Q: The target is the putative mRNA interferase YoeB from Bacteroidota: MGRYSVTVTDKAKKDLSYLHKSGGKSLLKRIERIFEELGENPYSGIGKPEQLKNNLAGLWSRRIDKKHRLVYQIIEQTVTVVVIAARGHYDDK

The starting binder is a nanobody, numbered sequentially along its chain: EVQLVESGGGLVQPGGSLRLSCAASGFTDDLLFMSWVRQAPGKGLEWIGRIFIFGGPKYNPSLKSLVTISRDNSKNTLYLQMNSLRAEDTATYYCAKSGVGASSSDALRGLDYWGQGTTVTVSS

A: All structures and binding outcomes here are computed predictions, not measurements.

Q: What does G101S, in the binder's CDR3, do?

A: Predicted affinity stays about level. Glycine only grazes target E36 and E40, and serine is similarly loose against target Y4, E36 and G39. The added hydroxyl seems to find no firm partner, and the starting design is kept.

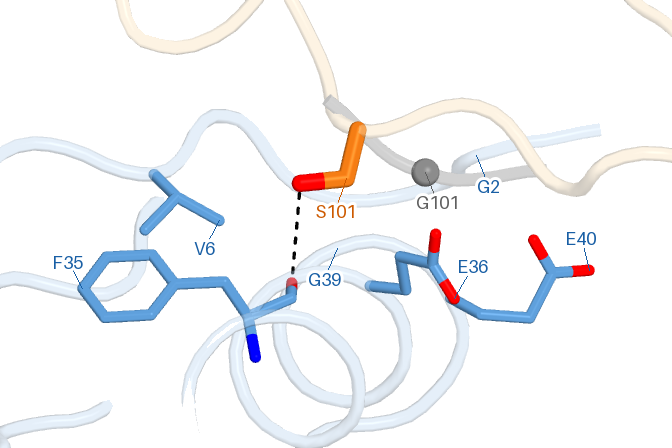
G101S near target F35, E36, G39 and E40, with the old side chain gray, the new one orange and target residues blue. The close-ups each come from a single predicted structure, whose polar contacts are dashed; the text counts only contacts that most of the models share.

Q: How about F33P in CDR1?

A: This variant scores far below the start. Binder F33 rests against target E32, whereas the proline variant has no reliably modelled placement. Proline removes the aromatic surface and restricts the backbone, and either change could be responsible.

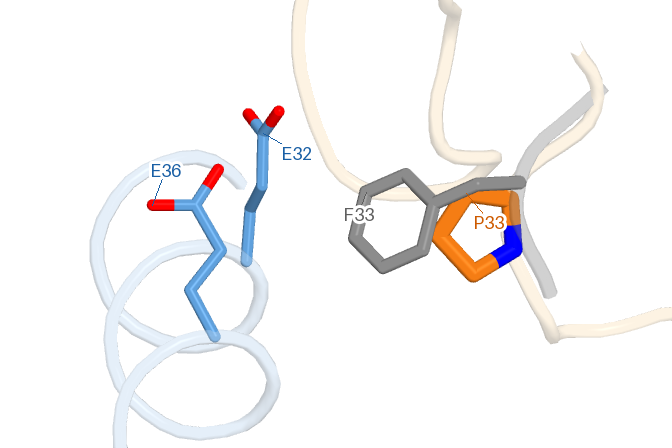
F33P with target E32 and E36.

Q: What happens with G55I+A102G, in CDR2 and CDR3?

A: Predicted affinity falls. Binder G55 originally brushes target H20, and binder A102 has no consistent partner. The variant's position on the target is uncertain. A branched side chain may crowd CDR2, or the new glycine may loosen CDR3, but the effects cannot be separated.

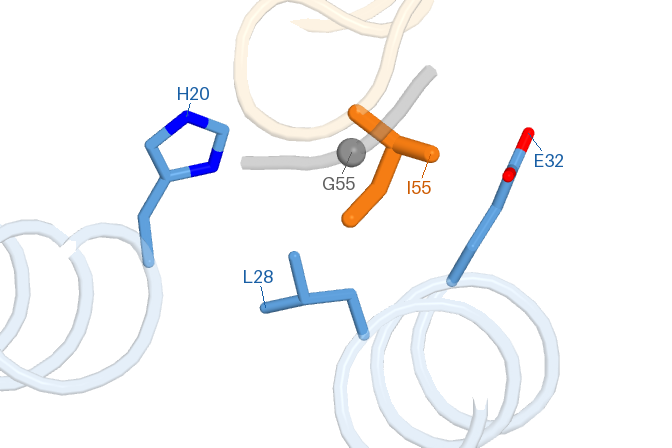
G55I with target H20, L28 and E32.

Q: And F33N+G55V?

A: Together they are predicted to diminish binding greatly, and no dependable complex emerges. Asparagine replaces the ring that lies against target E32, while valine adds bulk near target H20. Both positions have now changed in two weaker variants, though neither replacement is isolated here.

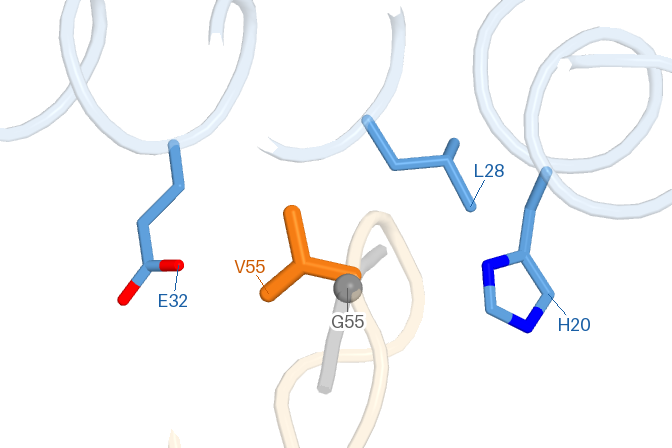
G55V with target H20, L28 and E32.

Q: What about F52Y+K58D, both in CDR2?

A: Predicted affinity falls sharply. Binder F52 normally sits against I31, E32 and F35 on a target helix, and binder K58 forms salt bridges with target E32 and E36. The variant cannot be placed with confidence. Aspartate probably repels those glutamates, and tyrosine's hydroxyl may be costly to bury.

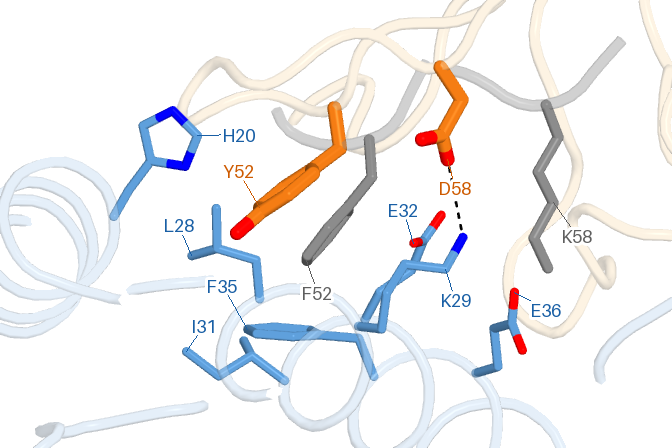
F52Y+K58D with target I31, E32, F35 and E36.

Q: How does D30N+I53Y, in CDR1 and CDR2, compare?

A: It scores above the start and becomes the best design so far. Binder D30 has a salt bridge to target K13 and lies against target V8, while asparagine keeps only a light touch on V8. At binder position 53, isoleucine skims target H20, and the larger tyrosine also skims K13 and S17. Binder R50 gains a salt bridge to target E32, which may offset the lost one, but the contacts do not clearly explain the improvement.

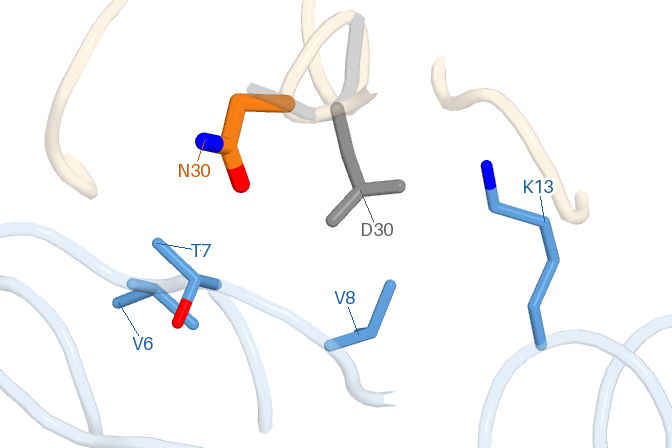
D30N with target V6, T7, V8 and K13.

Q: What comes of adding D29N+R109S, in CDR1 and CDR3?

A: The variant scores about the same and is not kept. Binder position 29 goes from no regular contact to a faint one with target T7. Serine removes the positive charge of binder R109 from beside target R3 and just reaches target M1. Relieving that repulsion might be expected to help, but no net benefit appears.

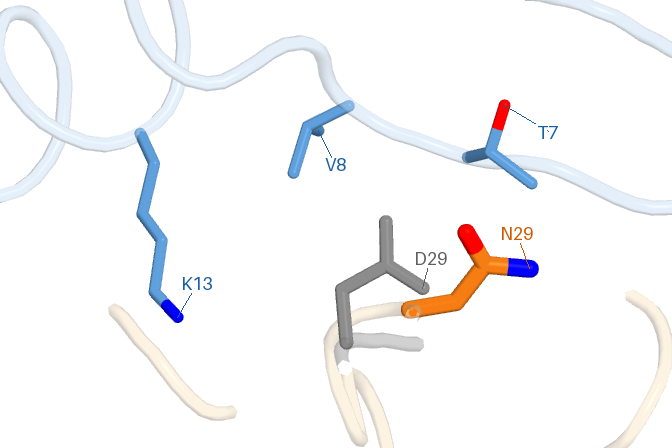
D29N with target T7, V8 and K13.

Q: And G99I alone, in CDR3?

A: It is predicted to boost binding and is carried forward with D30N+I53Y. Glycine lightly touches target Y4, S5 and V6, yet isoleucine has no consistent target contact, so direct packing does not explain the gain. Replacing a flexible glycine might steady the loop.

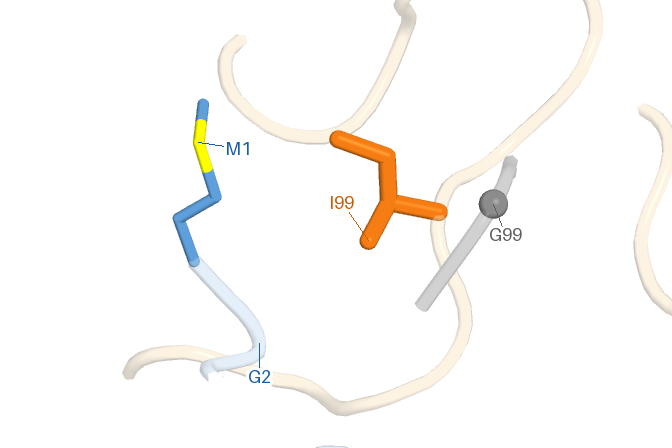
G99I with target M1 and G2.

Q: Staying in CDR3, what does G101A+R109D do?

A: It scores far below the best design so far. Alanine presses against target E36, where glycine only grazes E36, G39 and E40. Aspartate meets target R3, while the arginine it replaces has no stable partner in this design. Binder L32 gains target V8, but binder F33 loses target E32. The new contacts may come at the expense of a better fit elsewhere.

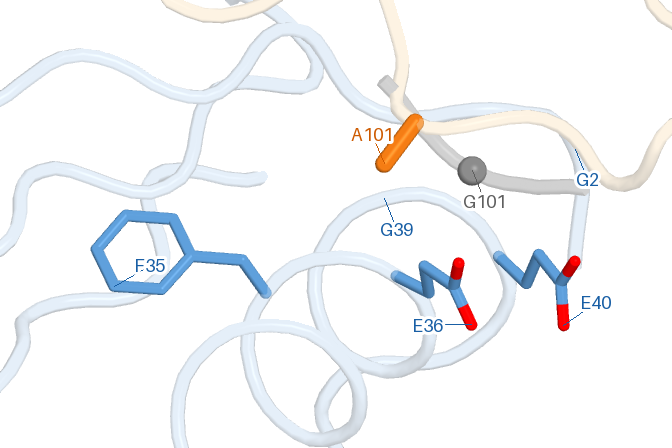
G101A with target F35, E36, G39 and E40.

Q: What is the result of L32F+F54Y, in CDR1 and CDR2?

A: Predicted affinity falls. Binder position 32 keeps target F35 but trades target V6 for V8. Binder position 54 keeps target L16 but exchanges K13 and S17 for H20, farther along that helix. Binder N30 also loses the packing against target V8 that it has in the best design so far. The larger side chains may fit these patches less well.

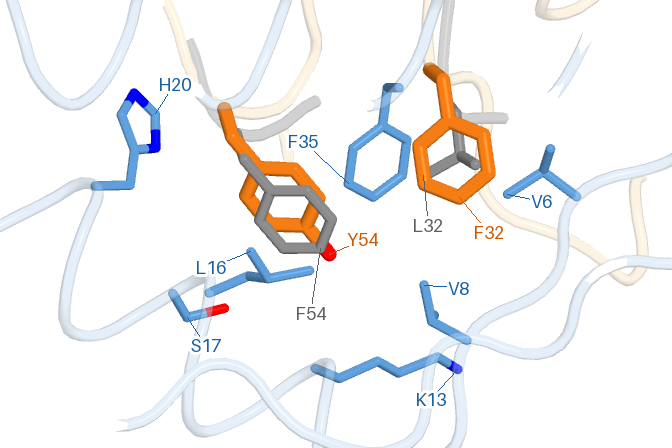
L32F+F54Y with target V6, V8, K13, L16, S17, H20 and F35.

Q: How does G55N+G56A fare in CDR2?

A: The pair is predicted to diminish binding severely. In place of glycine's slight contact with target H20, asparagine lies against target L28 and E32, hydrogen bonding to E32 and the L28 backbone. Binder position 56 brushes target E32 either way. However, binder F54 loses target K13 and S17. The glycines may permit a turn that seats F54, which the new hydrogen bonds apparently cannot make up for.

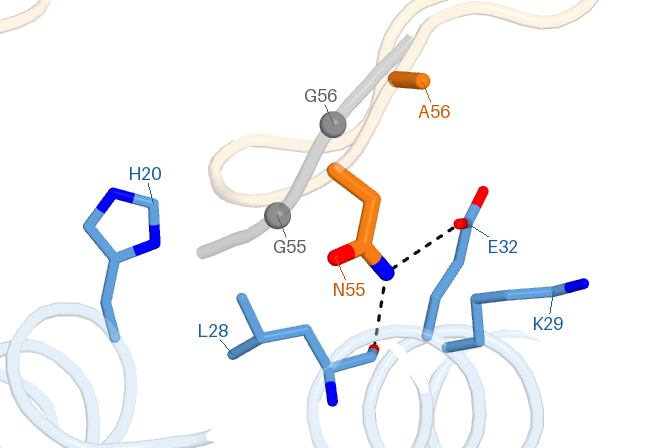
G55N+G56A with target H20, L28, K29 and E32.

Q: What about N30L+L32I in CDR1?

A: Predicted affinity rises, and both replacements join the best design so far. Leucine at binder position 30 keeps asparagine's contact with target V8 and adds target K13, whose long hydrocarbon stem can suit a nonpolar neighbor. Isoleucine at binder position 32 retains target V6 and F35 and adds V8. Together they seem to extend the hydrophobic patch without giving up existing partners.

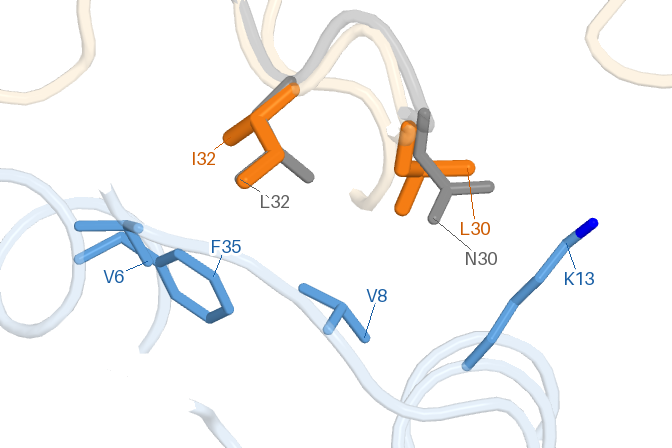
N30L+L32I with target V6, V8, K13 and F35.

Q: And I99W+V100Y in CDR3?

A: That variant scores far below the best design so far. Tryptophan lies against target R3 and G39, where isoleucine only skims R3. Tyrosine gives up valine's packing with target V6 and F35 and scarcely reaches target E40. Binder F33 gains target F35, but binder I32 loses target V8. The rings may be too large to preserve the hydrophobic fit.

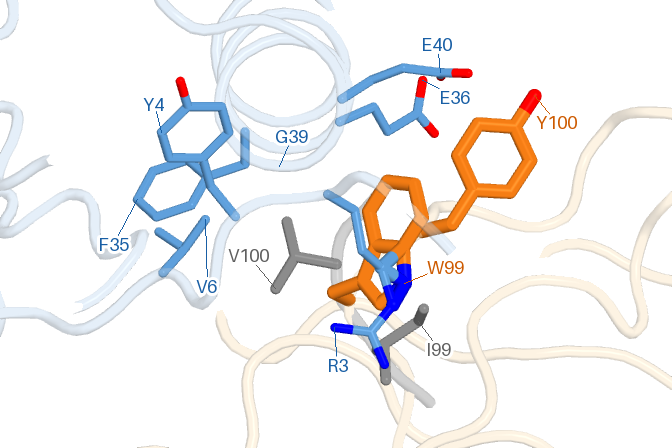
I99W+V100Y with target R3, V6, F35, G39 and E40.

Q: What does G56Y+V100I do, across CDR2 and CDR3?

A: Predicted affinity falls steeply. Tyrosine settles against target L28, replacing glycine's light touch on target E32, and binder position 100 moves from target V6 and F35 to R3 and G39. The nanobody shifts, gaining contacts that include a backbone hydrogen bond between binder I99 and target V6. Meanwhile, binder I32 loses target V8 and binder F54 loses target K13. Added bulk at either position could drive the shift.

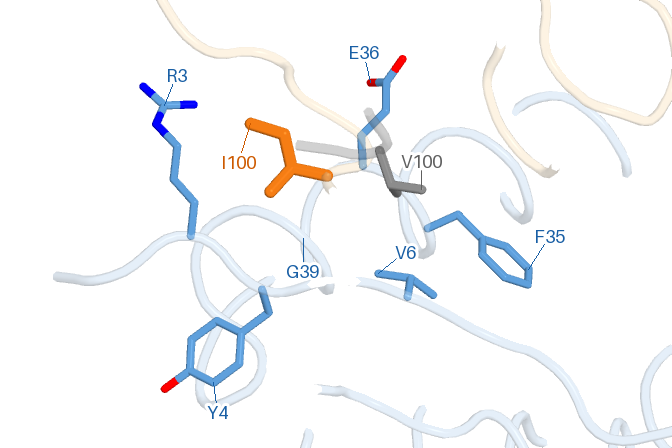
V100I with target R3, V6, F35 and G39.

Q: How does I32L+G101Q turn out?

A: It scores below the best design so far. Restoring leucine keeps target V6 and F35 but drops V8, consistent with isoleucine suiting this patch. Glutamine merely grazes target E36, as glycine already does. Binder V100 also loses target V6, and gains elsewhere, including a salt bridge from binder R50 to target E32, apparently do not compensate.

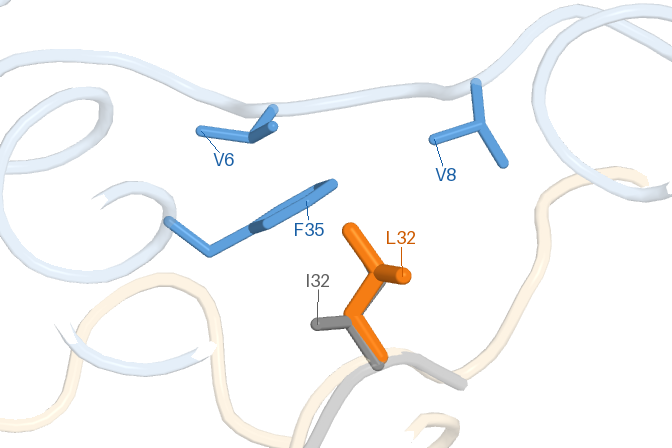
I32L with target V6, V8 and F35.

Q: What happens with L30Y+G55S?

A: Predicted affinity falls a long way. Tyrosine keeps leucine's contacts with target V8 and K13 and adds a hydrogen bond to target D10. Serine brushes target L28 and E32 as well as glycine's partner, H20. Binder R50 again bridges to target E32, while binder F54 loses target S17. These changes hardly explain so large a drop, though replacing binder G55 may again disturb CDR2.

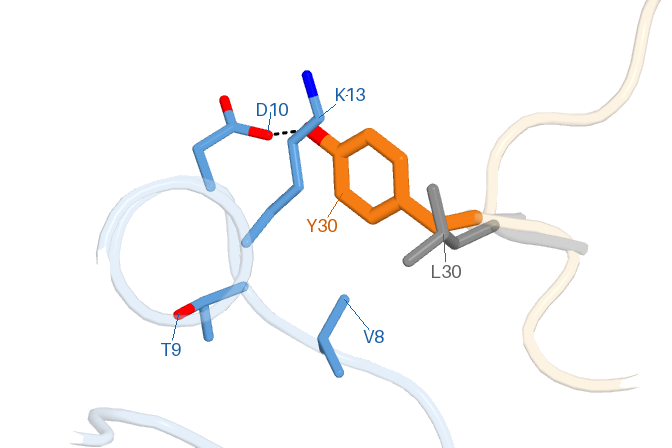
L30Y with target V8, T9, D10 and K13.

Q: And F52K+V100H?

A: This pair is predicted to diminish binding greatly, leaving no trustworthy model of the complex. Binder F52 and V100 both normally meet target F35, with the former also covering target I31 and E32 and the latter target V6. Charged lysine and polar histidine probably suit this largely nonpolar surface poorly, despite the nearby glutamate.

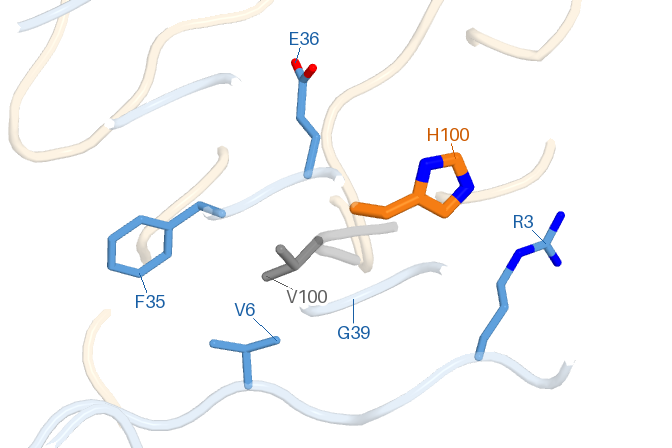
V100H, with the variant laid onto the earlier design's pose, near target R3, V6, F35 and E36.

Q: What does I32W+I99L do?

A: It scores far below the best design so far. Tryptophan keeps target V8 and F35 but loses V6, and leucine lacks even isoleucine's faint contact with target R3. Binder L30 loses target V8, and binder F54 trades target K13 and S17 for H20. The bulky tryptophan may displace its neighbors, although its effect is not isolated.

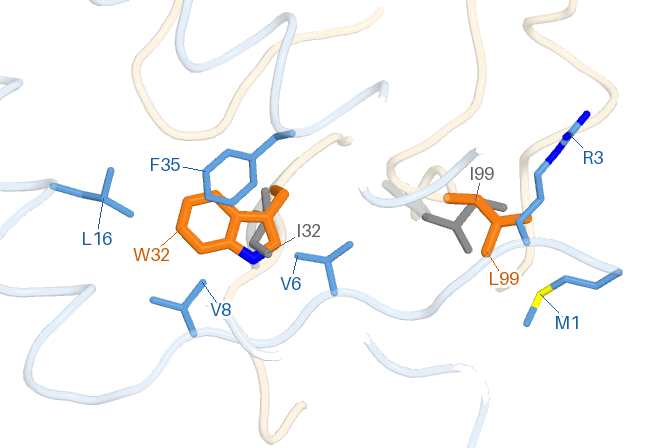
I32W+I99L with target R3, V6, V8, L16 and F35.

Q: Which design ranks highest overall?

A: The one carrying D30L+L32I+I53Y+G99I, which scores far above the start and has a confidently predicted interface: EVQLVESGGGLVQPGGSLRLSCAASGFTDLLIFMSWVRQAPGKGLEWIGRIFYFGGPKYNPSLKSLVTISRDNSKNTLYLQMNSLRAEDTATYYCAKSIVGASSSDALRGLDYWGQGTTVTVSS

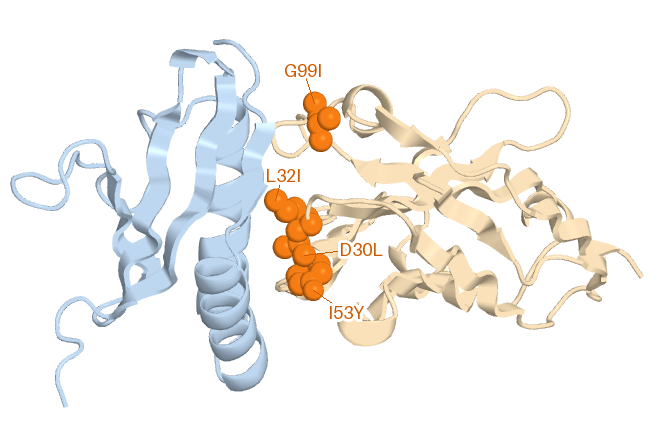
The whole final complex, with the target pale blue, the binder pale orange and side chains that differ from the start as orange spheres.

Q: So what does this target want from a binder?

A: The predictions favor moderately sized aliphatic side chains over target V6, V8 and F35, supplied by binder L30, I32 and V100. Phenylalanines cover the target's helices: binder F33 against E32 and E36, binder F52 against I31, E32 and F35, and binder F54 against K13, L16 and S17. Positive charges complement the acidic patch, with binder R50 pairing with target E36 and binder K58 with target E32 and E36. Isoleucine is favored over glycine at binder position 99, perhaps indirectly, while the separate contribution of binder Y53 is unknown.

The predictions also favor keeping binder G55 and G56, and avoiding proline at binder position 33, aromatics at 32, anything larger than valine at 100, more polar groups at 52 and negative charge at 58. Most of these cautions come from paired replacements, so individual blame is tentative. Extra hydrogen bonds do not appear to pay when the existing packing is lost.